The target is UPF0235 protein E3J66_05750.

Target sequence: MKIEVKVKPNSKTEEVSQEGDSLMVKVKQPPKEGRANQAVIRLLAQHFGVPQSQVTILSGLRNKNKIIEVLER

Starting nanobody, numbered sequentially along its chain: QLQLVESGGGLVQAGGSMRLSCAASRNVKNFLVGWHRQAPGKQRELVAKILIKFAEYADSVKGRFTISRDNTKNTVYLQMNSLKVEDTAVYYCAAFDFPTGERYWGQGTQVTVSS

This is the structural model for those sequences.
Amino acid sequence: MKIEVKVKPNSKTEEVSQEGDSLMVKVKQPPKEGRANQAVIRLLAQHFGVPQSQVTILSGLRNKNKIIEVLER
Amino acid sequence: QLQLVESGGGLVQAGGSMRLSCAASRNVKNFLVGWHRQAPGKQRELVAKILIKFAEYADSVKGRFTISRDNTKNTVYLQMNSLKVEDTAVYYCAAFDFPTGERYWGQGTQVTVSS
């Protein structure tokens, strides 16, 4: 299943939130060296209750708007 | 532990519209919820699925069907427009629980499209 998320790097808090039609992922890490991307995968995996291996960034590796795949196993 | 009840099926003329409802016994906010259908003599097939607001559709229904949800009512909908005779099937609601990998099914609702 593919979803779109907006990422806020350099946040004071870690958060996955849905308000209306938007999914926002706040990470503490800066948007470089893949650190923000790794935190996005971890937080989304925690949010859905799945292993990180079931969460993949399909596109937007250098973009605040990312396409994410969440596997159904 | 999760009960799904479909409603809204019935008889409709080709070219017509119909809305199906799937009422869940509790919040399905983080479930992958979908509509499947089974025509006589065919295997059950995915029609549409929704996670949060993000929807995916079978090619055969793209542009005609819309899946949506209202989390305040624990309900998922399938709006079916421009119905064809080949859309005739029993329509099932399903919910997939990511943490456990379990899938829950409703009893189904019959949709019959007459020419």
């Amino acid at each position: 299943m593919k979803i779109e998320v907006k990422v806020k790097p350099n946040s004071k808090t870690e958060e996955v939130s849905q308000e209306g039609d938007s999914l926002m992922v706040k990470v503490k890490q800066p948007p470089k060296e893949g650190r923000a991307n790794q935190a996005v995968i971890r937080l989304l995996a925690q949010h859905f209750g799945v292993p990180q291996s079931q969460v993949t960034i399909l596109s937007g590796l250098r973009n605040k708007n990312k396409i994410i795949e969440v596997l159904e196993r | 532990q999760l009960q799904l009840v479909e409603s809204g099926g019935g008889l409709v003329q080709a070219g017509g519209s119909m809305r199906l409802s799937c009422a869940a016994s509790r919040n399905v906010k983080n479930f992958l919820v979908g509509w499947h259908r089974q025509a006589p003599g065919k295997q059950r097939e995915l029609v549409a699925k929704i996670l949060i607001k993000f929807a995916e559709y079978a090619d055969s229904v793209k542009g005609r069907f819309t899946i949506s949800r209202d989390n305040t009512k624990n309900t998922v909908y399938l709006q079916m427009n421009s119905l064809k005779v080949e859309d005739t099937a029993v329509y099932y609601c399903a919910a997939f629980d990511f943490p456990t990998g379990e899938r829950y099914w409703g009893q189904g609702t019959q949709v019959t499209v007459s020419s």

Every structure described here, and every gain, loss or tie, is computed rather than measured.

Problem: Does changing the binder's phenylalanine 96 to asparagine and phenylalanine 98 to tyrosine leave its affinity intact?

Solution: No, predicted affinity drops sharply. In the starting design, our first parent, both CDR3 rings rest against target Glu72, and Phe98 also meets target Val50, Val70 and Leu71. The mutant cannot be placed reliably on the target. Added polarity may spoil this packing, but we cannot blame either substitution alone.

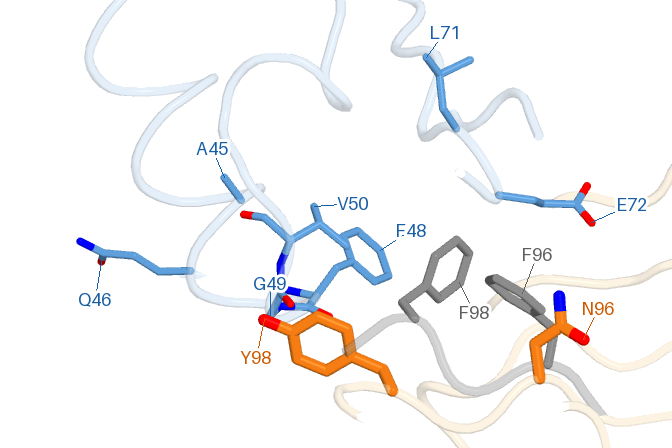
Phenylalanine 96 to asparagine and phenylalanine 98 to tyrosine, overlaid on the parent's pose near target Val50 and Glu72, with old side chains gray, new ones orange and target residues blue. In every panel, a dashed line is a polar contact in that particular model; a bond that most other predictions lack is treated as absent in the text.

Problem: Is the mutant with phenylalanine 54 to leucine and phenylalanine 98 to aspartate worth synthesizing for tighter binding?

Solution: No, it is predicted to bind far worse, and no convincing complex emerges. The parent's Phe54, in CDR2, lies against target Ile3 and Glu4. Leucine offers less surface there, while aspartate brings a negative charge to a greasy patch beside target Glu72. Either could contribute.

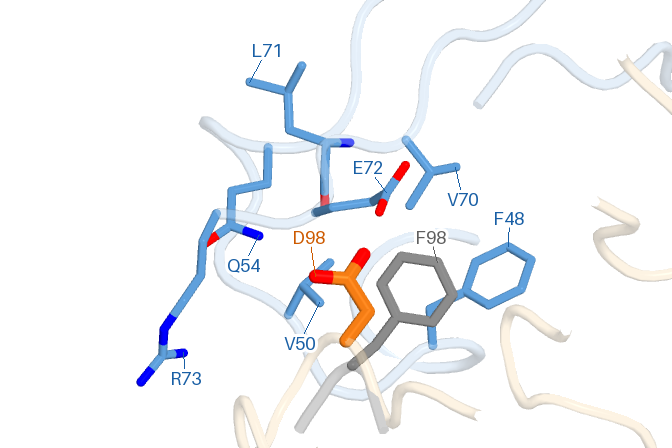
Phenylalanine 98 to aspartate, overlaid on the parent's pose beside target Val50, Val70 and Glu72.

Problem: Suppose we change lysine 53 to glycine. Does the nanobody become a poorer binder?

Solution: No, it is predicted to be a better one. The CDR2 lysine only grazes target Asp21, whereas glycine forms a backbone-to-backbone hydrogen bond with it. Binder Asn30 also gains packing and a hydrogen bond with target His47, and binder Phe54 reaches target Ser22. Glycine's flexibility probably lets the loop settle closer. This mutant becomes the parent.

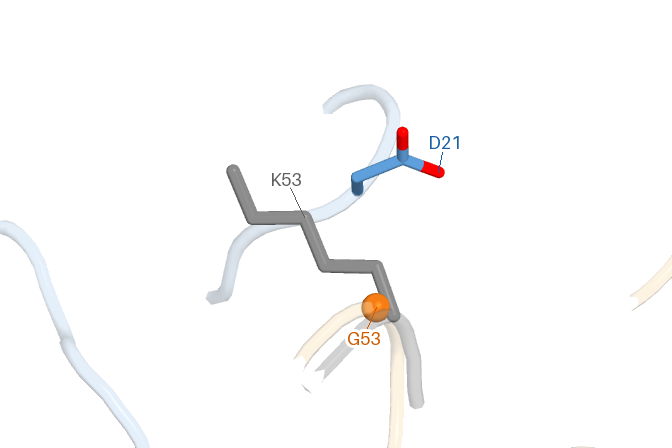
Lysine 53 to glycine, beside target Asp21.

Problem: What is your verdict on leucine 51 to lysine: a help, a hindrance, or neither?

Solution: A severe hindrance to predicted binding. This CDR2 leucine nestles among target Met1, Ile3 and Phe48, and with lysine no dependable binding arrangement is found. Burying a charge among nonpolar side chains is the likely cost.

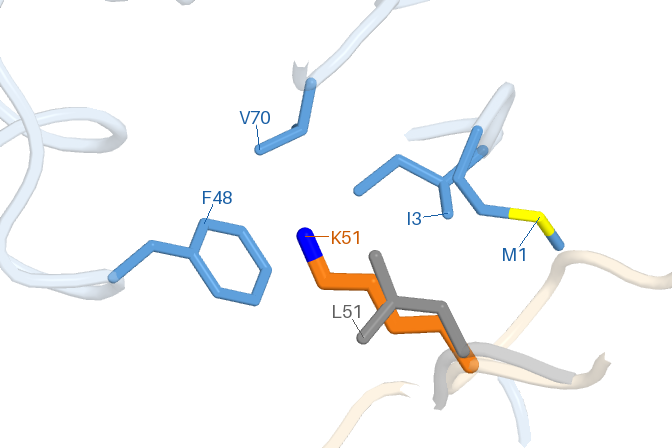
Leucine 51 to lysine, overlaid on the parent's pose among target Met1, Ile3 and Phe48.

Problem: Is isoleucine 50 to phenylalanine deleterious to binding?

Solution: Yes, strongly so in the prediction, which leaves the binder's placement uncertain. Ile50, in CDR2, merely brushes target Met1, so its contacts do not explain the loss. Perhaps the larger ring disturbs the nanobody's own packing.

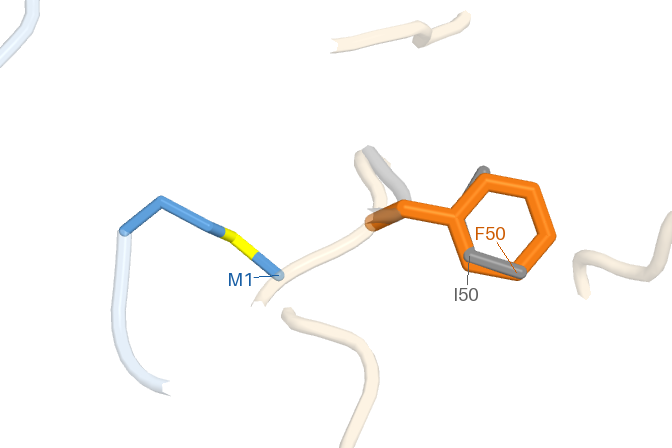
Isoleucine 50 to phenylalanine, overlaid on the parent's pose near target Met1.

Problem: Say we engineer glutamate 56 to glutamine into the binder. Gain, loss, or no real change?

Solution: No real change is predicted. This CDR2 position keeps its packing against target Met1 but loses a hydrogen bond to the backbone of target Lys2. Apparently neither that bond nor the charge matters much. The parent keeps glutamate.

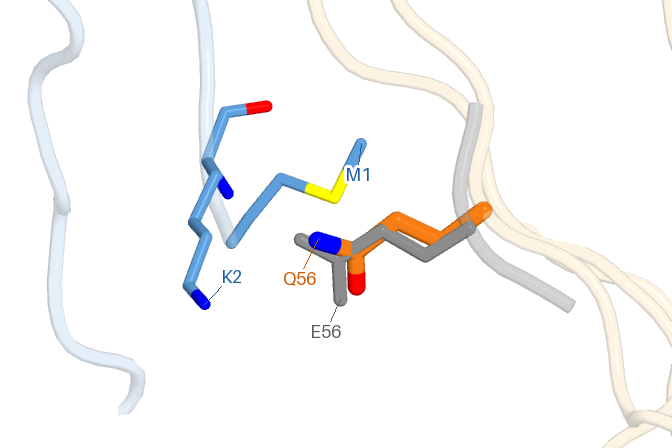
Glutamate 56 to glutamine, beside target Met1 and Lys2.

Problem: Does leucine 32 to tyrosine leave affinity intact?

Solution: No, computed affinity falls steeply. The CDR1 leucine fits against target Met1 and Glu72, while the mutant has no trustworthy fit to inspect. A long ring tipped with a hydroxyl may be too bulky for that space.

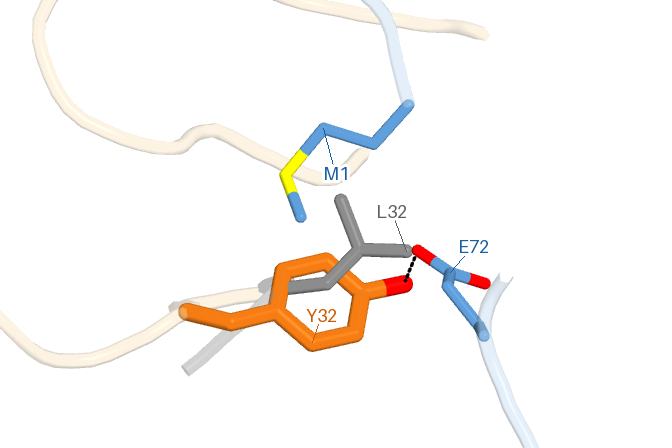
Leucine 32 to tyrosine, with target Met1 and Glu72.

Problem: If we want tighter binding, is phenylalanine 98 to isoleucine worth making?

Solution: No, expect much weaker binding. In this parent the ring touches target Phe48, Val50, Val70 and Glu72, and isoleucine retains only Phe48. Binder Lys49 gains packing against target Glu72, but binder Asn30 loses target His47, and binder Leu51 loses target Ile3. Being hydrophobic seems insufficient without the ring's reach.

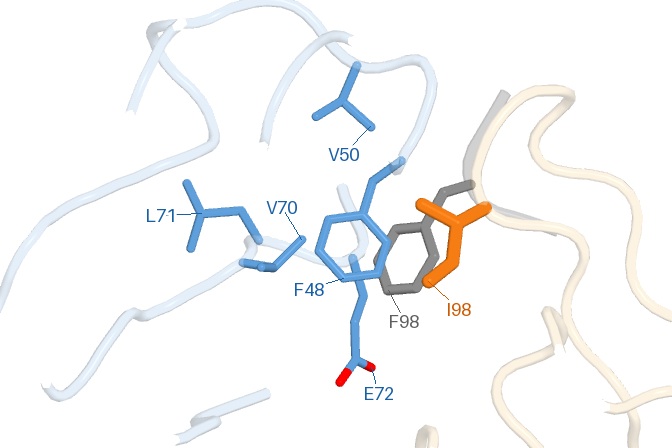
Phenylalanine 98 to isoleucine, among target Phe48, Val50, Val70 and Glu72.

Problem: Suppose we change isoleucine 52 to valine. Do we get a poorer binder?

Solution: No, it is modelled as about equally good. The shorter CDR2 side chain still meets target Gln18 and Leu23 but gives up Phe48, while binder Phe98 picks up target Leu71. This site appears to tolerate a small trim. The parent stays as it is.

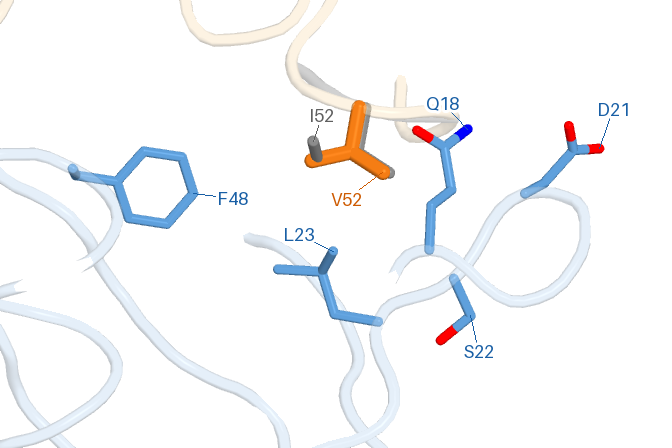
Isoleucine 52 to valine, near target Gln18, Leu23 and Phe48.

Problem: How would you judge phenylalanine 54 to tryptophan: help, hindrance, or neither?

Solution: Neither, according to the prediction. Both rings lie along target Ile3 and Glu4. Tryptophan loses target Ser22, and binder Phe98 again gains target Leu71. The strand seems to accept a larger aromatic without rewarding it, and phenylalanine stays.

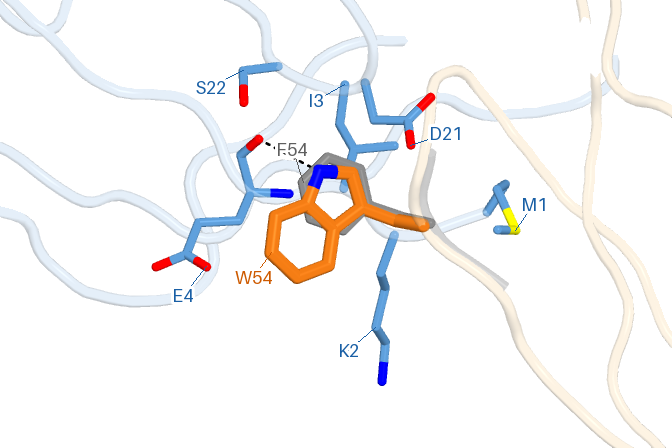
Phenylalanine 54 to tryptophan, by target Ile3, Glu4 and Ser22.

Problem: Is glycine 101 to arginine deleterious to binding?

Solution: No, it is predicted to be advantageous. The CDR3 glycine scarcely reaches target Arg73, but arginine hydrogen-bonds to target Gln54 and to the backbone of Leu71 and Arg73. Its long side chain, rich in hydrogen-bond donors, plausibly suits these exposed polar groups. Binder Asn30 gains target Phe48, binder Phe98 trades target Val50 for Leu71, and binder Arg103 gives up its salt bridge with target Glu72. The new parent carries Gly53 and Arg101.

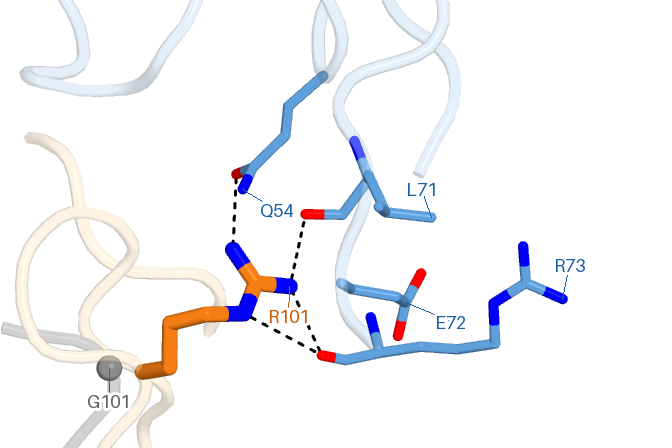
Glycine 101 to arginine, with target Gln54, Leu71 and Arg73.

Problem: Say we introduce glycine 53 to asparagine. Gain, loss, or no real change?

Solution: A predicted loss. Asparagine still hydrogen-bonds to target Asp21, but the backbone-to-backbone pairing goes. Binder Ile52 also parts from target Leu23, and binder Phe54 from target Ser22. A side chain here may keep the loop from seating closely.

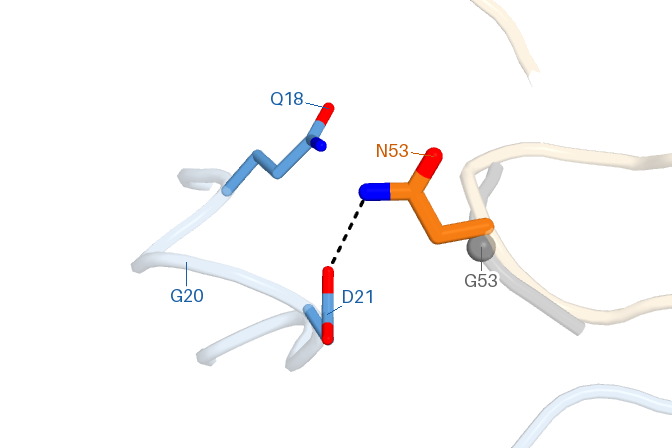
Glycine 53 to asparagine, near target Gln18, Gly20 and Asp21.

Problem: Does glycine 53 to lysine, together with arginine 101 to lysine, leave affinity intact?

Solution: No, modelled affinity drops a long way. Lys53 forms a salt bridge with target Asp21 in place of the backbone bond. Lys101 still bonds to target Gln54 and leans on Arg73, but lacks arginine's bonds to the target backbone. Binder Phe98 regains target Val50 and binder Arg103 its bridge to target Glu72, while binder Asn30 loses target Phe48. The salt bridges apparently cannot replace the backbone bonds, though each substitution's share is unknown.

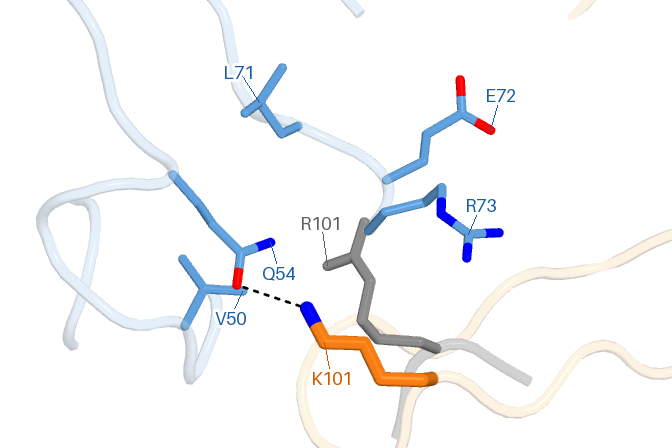
Arginine 101 to lysine, beside target Gln54, Leu71 and Arg73.

Problem: Is leucine 51 to histidine, combined with glycine 53 to arginine, worth synthesizing for tighter binding?

Solution: No, it is expected to bind much worse, and it finds no settled position on the target. Histidine brings polarity to target Met1, Ile3 and Phe48, while arginine may disrupt the backbone pairing with target Asp21. Both readings fit earlier mutants, but this one cannot separate them.

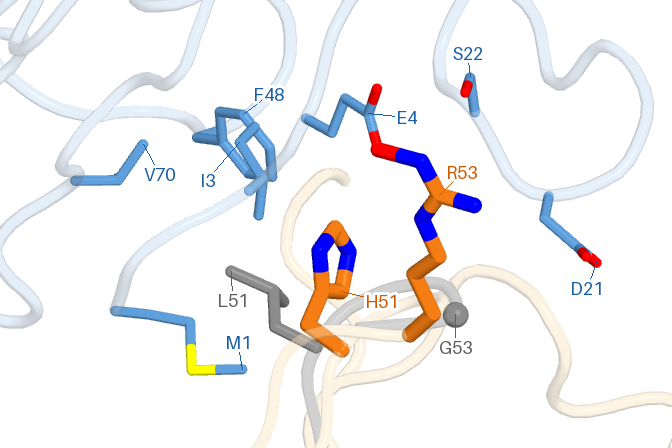
Leucine 51 to histidine and glycine 53 to arginine, overlaid on the parent's pose near target Ile3, Asp21 and Phe48.

Problem: Suppose we change phenylalanine 98 to leucine. Is the result a poorer binder?

Solution: Yes, a poorer one by prediction. The parent's ring covers target Val70, Leu71 and Glu72, whereas leucine meets Phe48 and Val70. Binder Lys49 gains packing against target Glu72, but binder Asn30 lets go of target His47 and Phe48. As with isoleucine, losing the ring seems to unsettle CDR1 too.

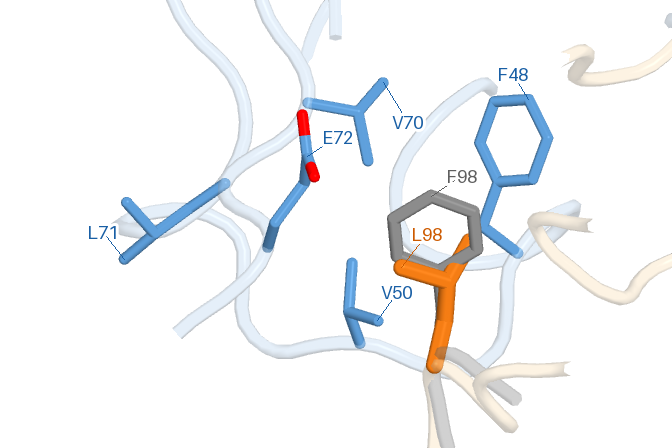
Phenylalanine 98 to leucine, among target Phe48, Val70, Leu71 and Glu72.

Problem: Your verdict on lysine 29 to asparagine with valine 33 to methionine: help, hindrance, or neither?

Solution: A help to predicted binding, and both CDR1 substitutions are kept. Lys29 only skims target Gln18, and Asn29 has no lasting contact with the target, nor does either residue at position 33. These contacts do not explain the gain. An effect on loop shape is possible, and neither substitution can take the credit alone.

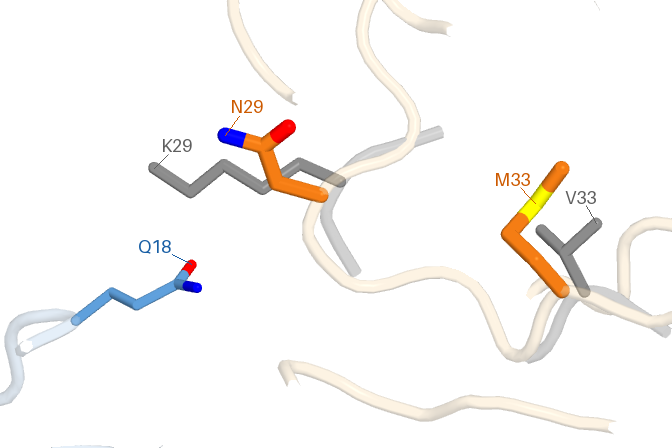
Lysine 29 to asparagine and valine 33 to methionine, with target Gln18.

The best design overall carries Asn29, Met33, Gly53 and Arg101, and is predicted to bind far better than the start, with a confidently modelled interface.

Its sequence: QLQLVESGGGLVQAGGSMRLSCAASRNVNNFLMGWHRQAPGKQRELVAKILIGFAEYADSVKGRFTISRDNTKNTVYLQMNSLKVEDTAVYYCAAFDFPTRERYWGQGTQVTVSS

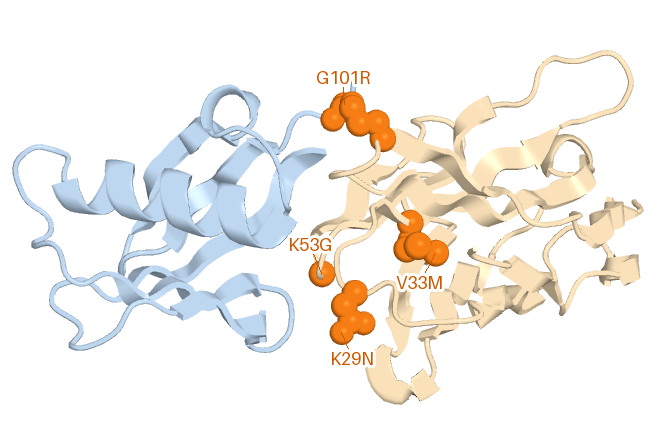
The final complex, with the target pale blue, the binder pale orange and side chains that differ from the start as orange spheres.

What, then, does this target want? The predictions favor a closely fitted hydrophobic core: binder Leu32 against target Met1 and Glu72, binder Leu51 among target Met1, Ile3, Phe48 and Val70, and the ring of binder Phe98 across target Val70 to Glu72. Around it, they favor glycine at binder position 53, near target Asp21, and arginine at 101, reaching target Gln54 and the end of the chain. Binder Asn29 and Met33 are favored as a pair.

The binder has some latitude for valine at 52, tryptophan at 54 or glutamine at 56. The predictions argue against charge at 51, bulky rings at 32 or 50, aliphatic replacements at 98 and a side chain at 53. Polar replacements at 96 and 98 also look unpromising, though they appear only in double mutants.